# Exploring a nanobody's interface with a VRR-NUC domain protein

The target is a VRR-NUC domain-containing protein from Thermodesulfobacteriota, possibly one domain of a larger chain. Its binding site combines a helix with a strand and loops near the C-terminus. All structures and outcomes here are computed predictions, untested by experiment.

Target sequence: MTKPQSEKEITKAIRFVLRTLGIFHWKVWQGLGSVPGVPDIIGIYKGRMLGIEVKTAGGKISKHQQHFIDMIKREGGIAFVARSVQDVVDHLGVKGRFLF

Starting nanobody: DVQLVESGGGLVQPGGSLRLSCAASGFISSINTMGWFRQAPGKEREFIGAIFWRRSLYFYAVSEKGRFTISRDNSKNTLYLQMNSLRPEDTAVYYCAATRRVSLEEEAYDYWGQGTLVTVSS

Structure prediction before any mutation:
């Protein structure tokens, strides 16, 4: 009986994989003046902006979050919602999979 | 330093199974990643998968659904590659490799075994 992963647990696993792949990134701290919908993780991958919005399996994305993702993609960046490490691996075009 | 010795290669029929072993010795406390590679005749070396030793995290680069499984025995400092449902295209020299870095890049692997030949033939 496996308990559902929290966003915190999913984020931790994603960041571990990003570090393993040598991908420069950081977790966004929300505060006064933050842009609505900014992804949880921002980084740089092969010269392109990287934005990753982390959600649980049942988590919903807000209109602000979707807009932010769309703007990154429109300008040639990589942005997506991730509900697992495999979502990240797939969106980055890494051929393979991690098993914990 | 670190020495890696592969064993378990040989001739096997299509559909058969084989377990490769990689015994690690020497200054192994510094190793963070160990992996399996293979090189078929006339082809580039291919990454199969790896274990991030201290984190019990596995990565598989080959898209074969469960045919290959990486495991380890910490008490023997040994890495394994279980290969099932073998096909003629799996014929290759199989290499064990290790690095002090946390990496999946072939260039990061500093220590290599001699290789063990696996031949899959009718």
């Amino acid at each position: 009986m496996t308990k559902p992963q929290s966003e915190k647990e999913i984020t931790k696993a994603i960041r571990f994989v990003l570090r393993t792949l040598g991908i420069f990134h950081w977790k966004v701290w929300q505060g006064l003046g933050s842009v609505p919908g900014v992804p949880d993780i921002i980084g740089i991958y092969k010269g392109r902006m990287l934005g990753i919005e982390v959600k649980t399996a049942g988590g919903k994305i807000s209109k602000h979050q979707q807009h932010f993702i769309d703007m990154i993609k429109r300008e040639g960046g990589i942005a997506f919602v991730a509900r697992s490490v495999q979502d990240v691996v797939d969106h980055l075009g890494v051929k393979g999979r991690f098993l914990f | 330093d670190v020495q890696l010795v592969e064993s378990g290669g040989g001739l096997v029929q299509p559909g058969g199974s084989l377990r490769l072993s990689c015994a690690a010795s020497g200054f192994i406390s510094s190793i963070n990643t160990m992996g399996w590679f293979r090189q078929a005749p006339g082809k580039e070396r291919e990454f199969i998968g790896a274990i991030f030793w201290r984190r019990s995290l596995y990565f598989y680069a080959v898209s074969e659904k469960g045919r290959f499984t990486i495991s380890r025995d910490n008490s023997k400092n040994t890495l394994y590659l279980q290969m099932n449902s073998l096909r003629p295209e799996d014929t290759a020299v199989y290499y064990c490799a290790a690095t002090r870095r946390v990496s999946l890049e072939e260039e990061a692997y500093d220590y290599w075994g001699q290789g063990t030949l696996v031949t899959v033939s009718s």

Each variant is built on and compared with the reference, the best design so far. Mutations always refer to the nanobody.

## 1. F52→S/R55→M/V102→T

What does F52→S/R55→M/V102→T do to the starting design? Predicted affinity is far lower. In CDR2, F52 rests on target T20 and F98, and R55 on target F16, while CDR3's V102 grazes T20. The variant cannot be placed reliably, and no one mutation can be blamed.

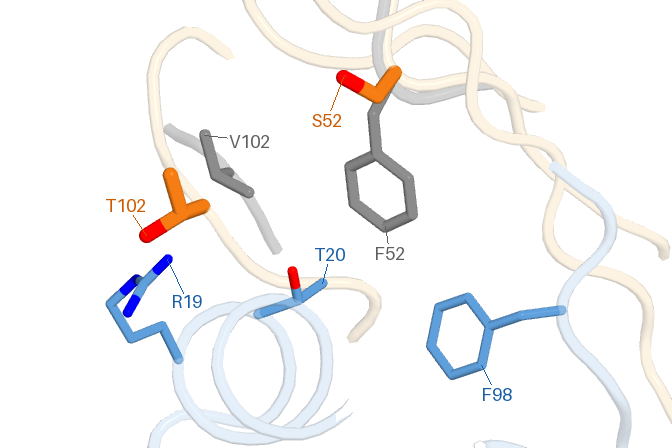
F52→S and V102→T overlaid on the reference pose, with old side chains gray, new ones orange and target R19, T20 and F98 blue. In every panel, a dashed line is a polar contact in that particular model; some don't hold up in repeat predictions, and the text doesn't count them.

## 2. R55→V

How does R55→V fare alone? It is predicted to be deleterious. Arginine lies against target F16, whereas valine leaves the docking uncertain, perhaps because it is shorter and cannot offer the ring a positive charge.

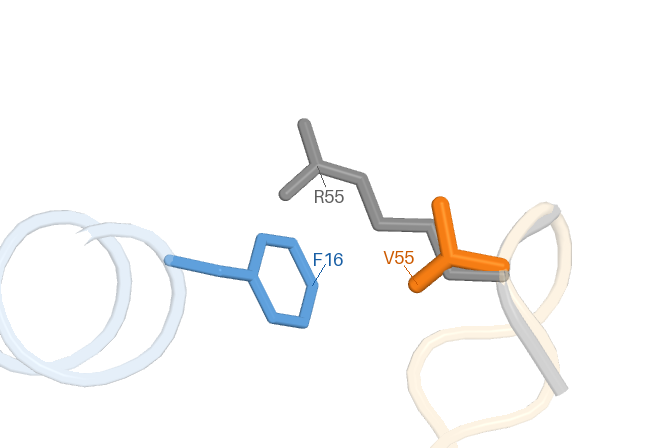
R55→V overlaid on the reference pose beside target F16.

## 3. Y58→H/L104→F

What follows from Y58→H/L104→F? The variant is expected to be a much weaker binder. Y58 forms a backbone hydrogen bond with target L99, and CDR3's L104 sits against target T20 and F98. No convincing complex emerges, and either mutation could be responsible.

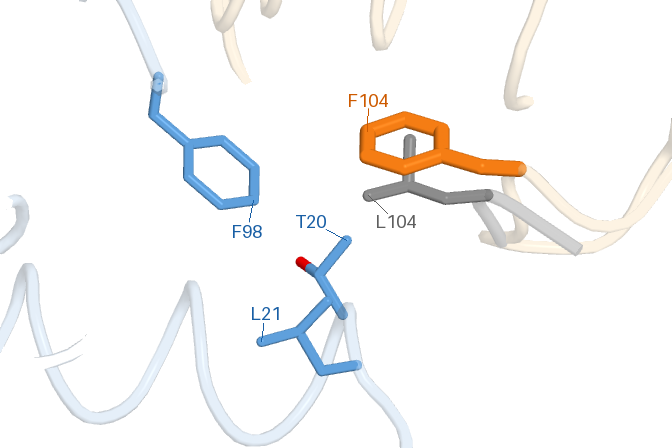
L104→F overlaid on the reference pose near target T20, L21 and F98.

## 4. L104→Y

What about L104→Y by itself? It is expected to reduce affinity. Leucine's packing against target T20 and F98 gives way to an uncertain pose, suggesting that a larger, more polar ring fits this spot less well.

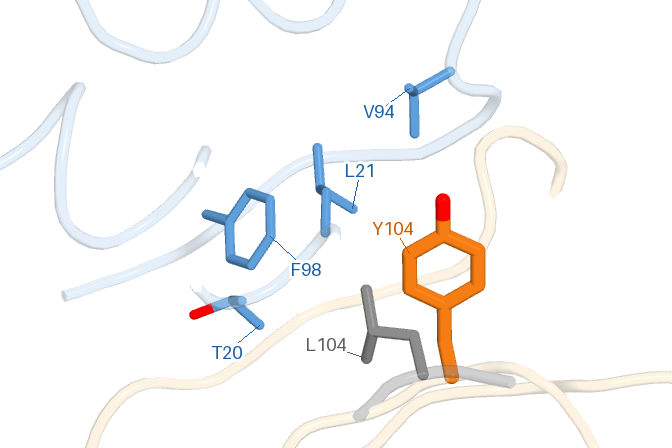
L104→Y overlaid on the reference pose near target T20, L21, V94 and F98.

## 5. F52→E/Y58→I

How does F52→E/Y58→I compare? Predicted affinity is much lower, with no dependable pose. Glutamate would put a charge where a ring met target T20 and F98, a plausible cost. Isoleucine could in principle keep the backbone bond to target L99, but its effect is not isolated.

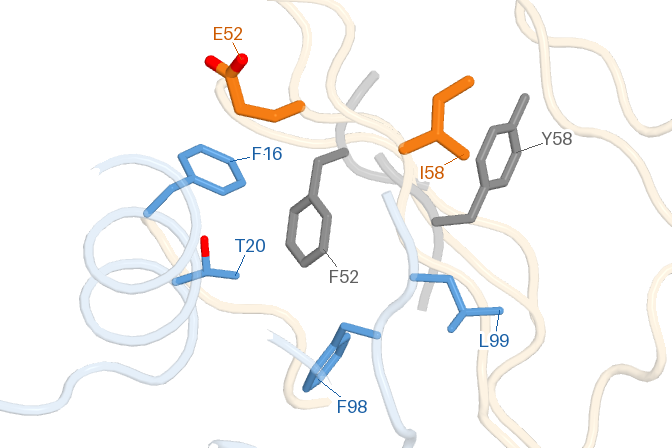
F52→E and Y58→I with target F16, T20, F98 and L99.

## 6. F59→G/V102→L/S103→D

What happens with F59→G/V102→L/S103→D? It is predicted to be strongly deleterious, and its placement is unresolved. In CDR2, F59 covers target V94, G96, R97 and F98, whereas V102 and S103 only brush target T20. Removing the ring seems the likeliest cause, though the mutations act together.

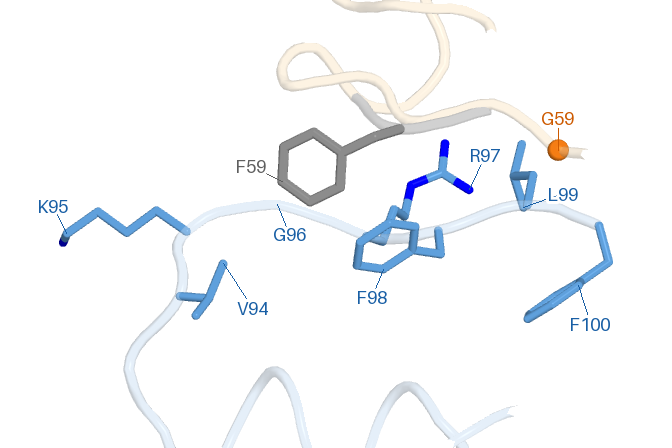
F59→G overlaid on the reference pose along target V94 to F100.

## 7. L57→F/Y58→M

What is the effect of L57→F/Y58→M? It is expected to enhance affinity, and this variant becomes the reference. In CDR2, F57 retains leucine's contacts with target F16 and F100 but not F98, and M58 keeps the backbone bond to target L99. These contacts do not explain the gain.

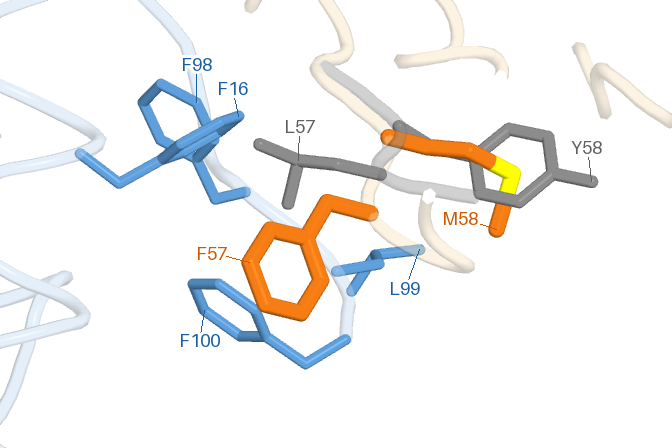
L57→F and Y58→M with target F16, F98, L99 and F100.

## 8. F57→H/F59→L/E105→D

Where does F57→H/F59→L/E105→D lead? Predicted affinity is far lower, and the docking is unreliable. Histidine would bring polarity to target F16 and F100, and leucine may cover less of the stretch around target F98. CDR3's E105 only skims target T20, L21 and G22, though its mutation may also contribute.

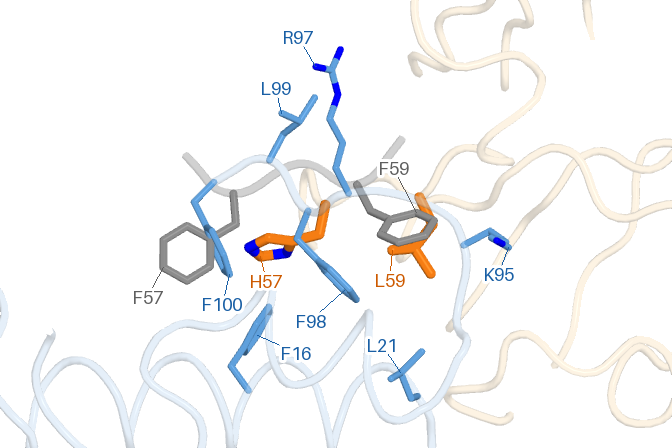
F57→H and F59→L with target residues including F16, R97, F98 and F100.

## 9. F57→W/F59→E

And F57→W/F59→E? This is expected to be a much weaker binder, with no well-defined complex. Tryptophan might crowd target F16 and F100, while glutamate would replace the ring lying against target V94 and F98 with a charge.

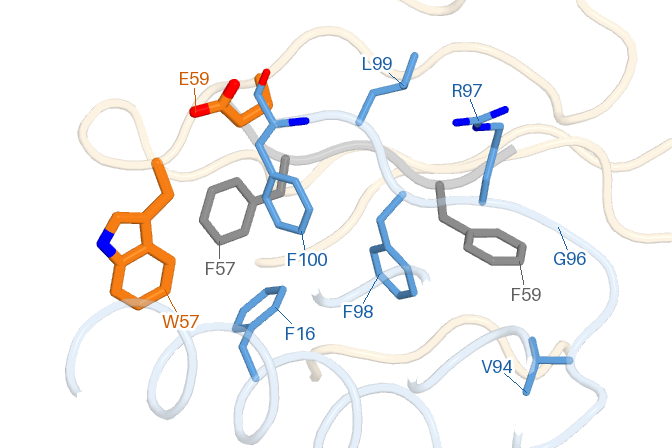
F57→W and F59→E overlaid on the reference pose near target F16, V94, F98 and F100.

## 10. R55→L/E105→T

How does the design respond to R55→L/E105→T? The pair is predicted to be highly deleterious. It alters both the contact with target F16 and the light touch near target L21, leaving the pose uncertain. Together with R55→V, this suggests that a simple hydrophobic group may not substitute for arginine.

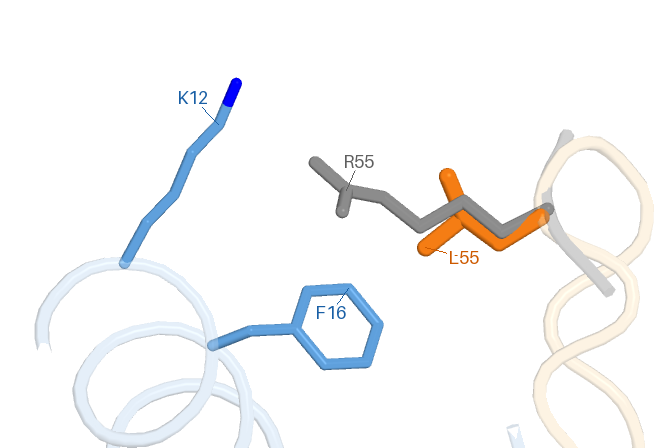
R55→L overlaid on the reference pose near target K12 and F16.

## 11. M58→F

What does M58→F do alone? It is expected to reduce affinity sharply. M58 bonds to target L99 through its backbone, which phenylalanine shares, yet the variant has no trustworthy placement. The contacts leave this unexplained, especially as the starting design accommodates tyrosine here.

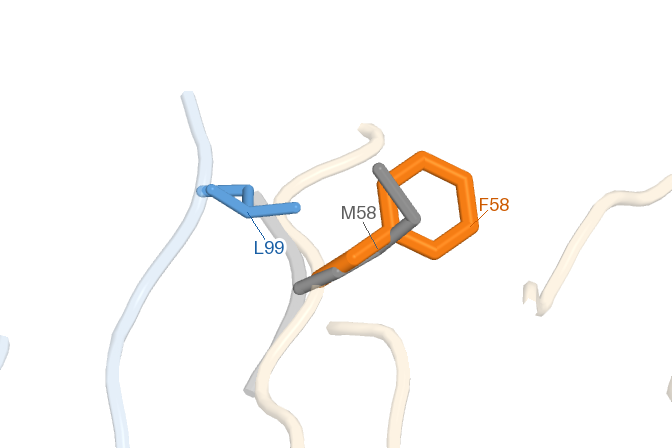
M58→F overlaid on the reference pose beside target L99.

## 12. V102→Q/L104→Q/E105→T

What comes of V102→Q/L104→Q/E105→T? Predicted affinity is much lower. In the reference, V102 now meets target F16 and R19, while L104 touches target T20 and F98 and forms a backbone hydrogen bond with T20. The variant docks uncertainly, possibly because polar glutamines suit this largely nonpolar patch poorly; the share of E105→T is unknown.

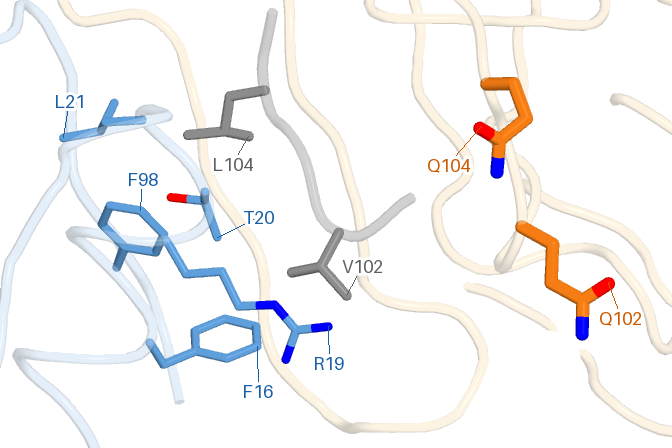
V102→Q and L104→Q overlaid on the reference pose near target F16, R19, T20 and F98.

## 13. M58→L

How does M58→L fare? It is predicted to be beneficial and is carried into the reference. L58 preserves the backbone bond to target L99 and also nestles against that residue. This added hydrophobic contact probably accounts for the gain.

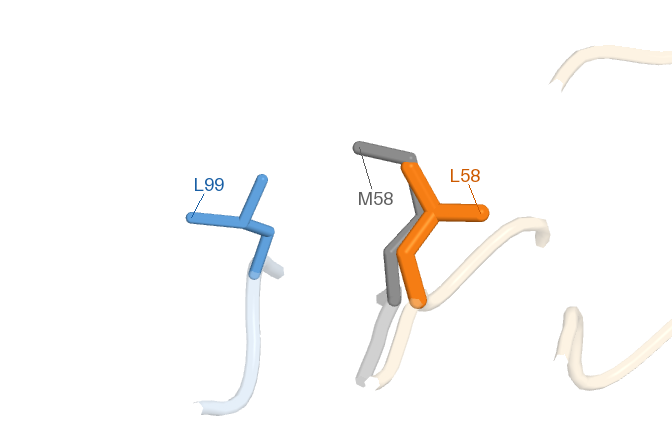
M58→L beside target L99.

## 14. F52→R

What difference does F52→R make? Predicted affinity is far lower. F52 sits among target F16, T20 and F98, bridging helix and strand, and arginine yields no credible pose. This single mutation suggests that the patch tolerates a buried charge poorly.

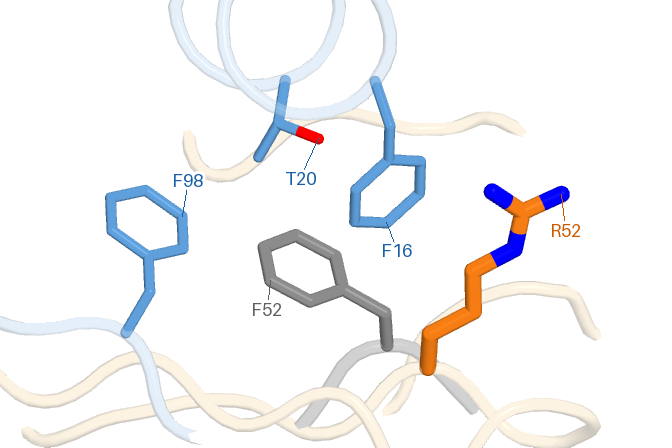
F52→R with target F16, T20 and F98.

## 15. F57→V/L58→I/E105→L

What happens with F57→V/L58→I/E105→L? The variant is expected to be a stronger binder and becomes the reference. V57 still reaches target F16 and F100, I58 keeps the backbone bond to target L99 but loses the packing, and L105 gains real contact with target L21.

Elsewhere, nanobody V62 loses its backbone bond to target K95, and nanobody E64 its salt bridge to target R97. The new leucine contact may help offset these losses, but its contribution is not isolated.

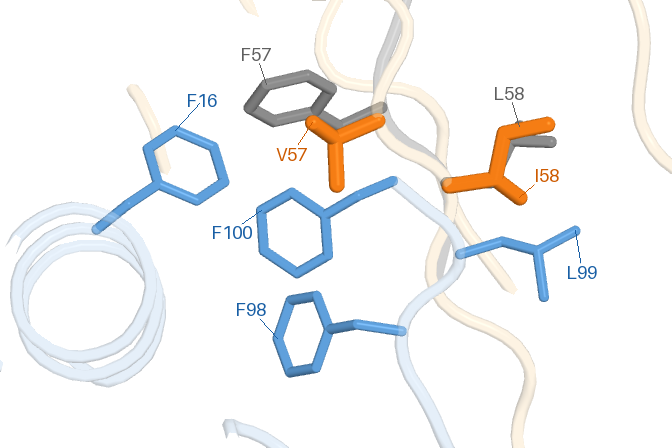
F57→V and L58→I with target F16, F98, L99 and F100.

## 16. S56→R/F59→V

How does S56→R/F59→V compare? It is predicted to be strongly deleterious, without a reliable complex. S56 hardly reaches target L99, whereas F59 spreads across target V94, G96, R97 and F98. Valine is probably too small to cover that surface, although the bulky arginine could also interfere.

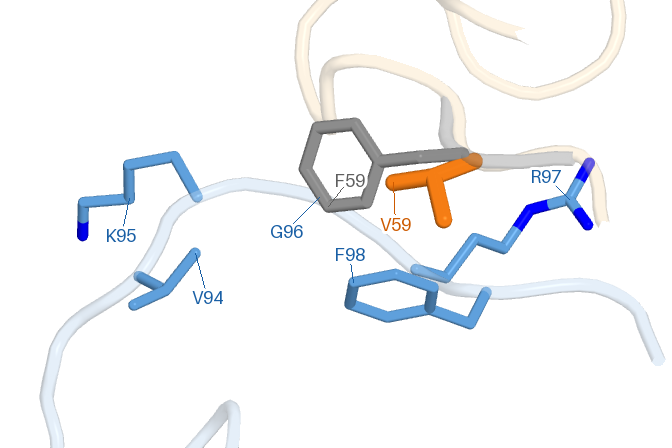
F59→V overlaid on the reference pose along target V94 to F98.

## 17. F52→H/V57→A/V102→T

What does F52→H/V57→A/V102→T bring? It is expected to reduce affinity greatly. All three original side chains touch target F16, and each replacement is smaller or more polar. The resulting pose is doubtful, consistent with a loss of hydrophobic cover around that ring.

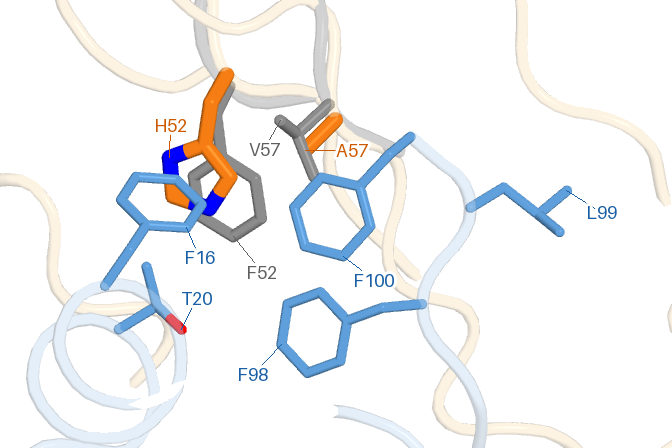
F52→H and V57→A with target F16, T20, F98, L99 and F100.

## The best design and what this target wants

Variant 15 is the best overall. It differs from the start by L57→V/Y58→I/E105→L, has far higher predicted affinity, and its interface is modelled with confidence.

Final nanobody: DVQLVESGGGLVQPGGSLRLSCAASGFISSINTMGWFRQAPGKEREFIGAIFWRRSVIFYAVSEKGRFTISRDNSKNTLYLQMNSLRPEDTAVYYCAATRRVSLLEEAYDYWGQGTLVTVSS

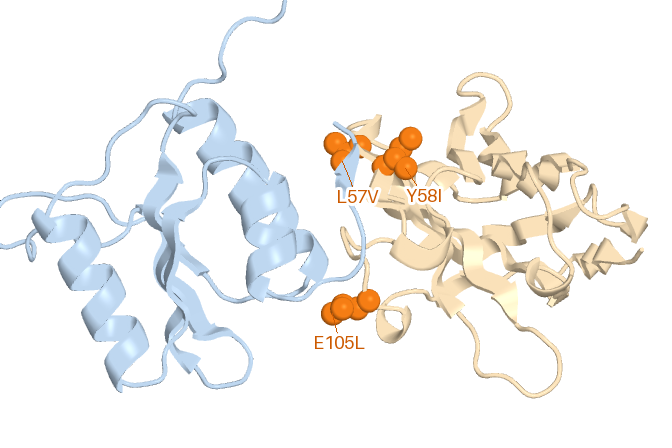
The final complex, with the target pale blue, the nanobody pale orange and side chains that differ from the start as orange spheres.

The predictions favor hydrophobic cover over target F16, T20 and F98, together with backbone pairing along the target strand. On the nanobody, that means phenylalanine at 52 and 59, leucine at 104 and valine at 102, though 59 and 102 are only varied in combination. Position 57 accepts leucine, phenylalanine or valine, and leucine at 105 extends the packing to target L21.

Nanobody I58 and framework Y60 supply the backbone bonds to target L99 and R97. At 58, single mutations rank leucine above methionine and phenylalanine far below both. Arginine is favored at 55, against target F16, despite the like charge of target R19 nearby.

The predictions argue against charge at 52, short hydrophobic side chains at 55, phenylalanine at 58 and aromatic rings at 104. More tentatively, they disfavor smaller or charged residues at 59 and polar ones at 57, 102 and 104.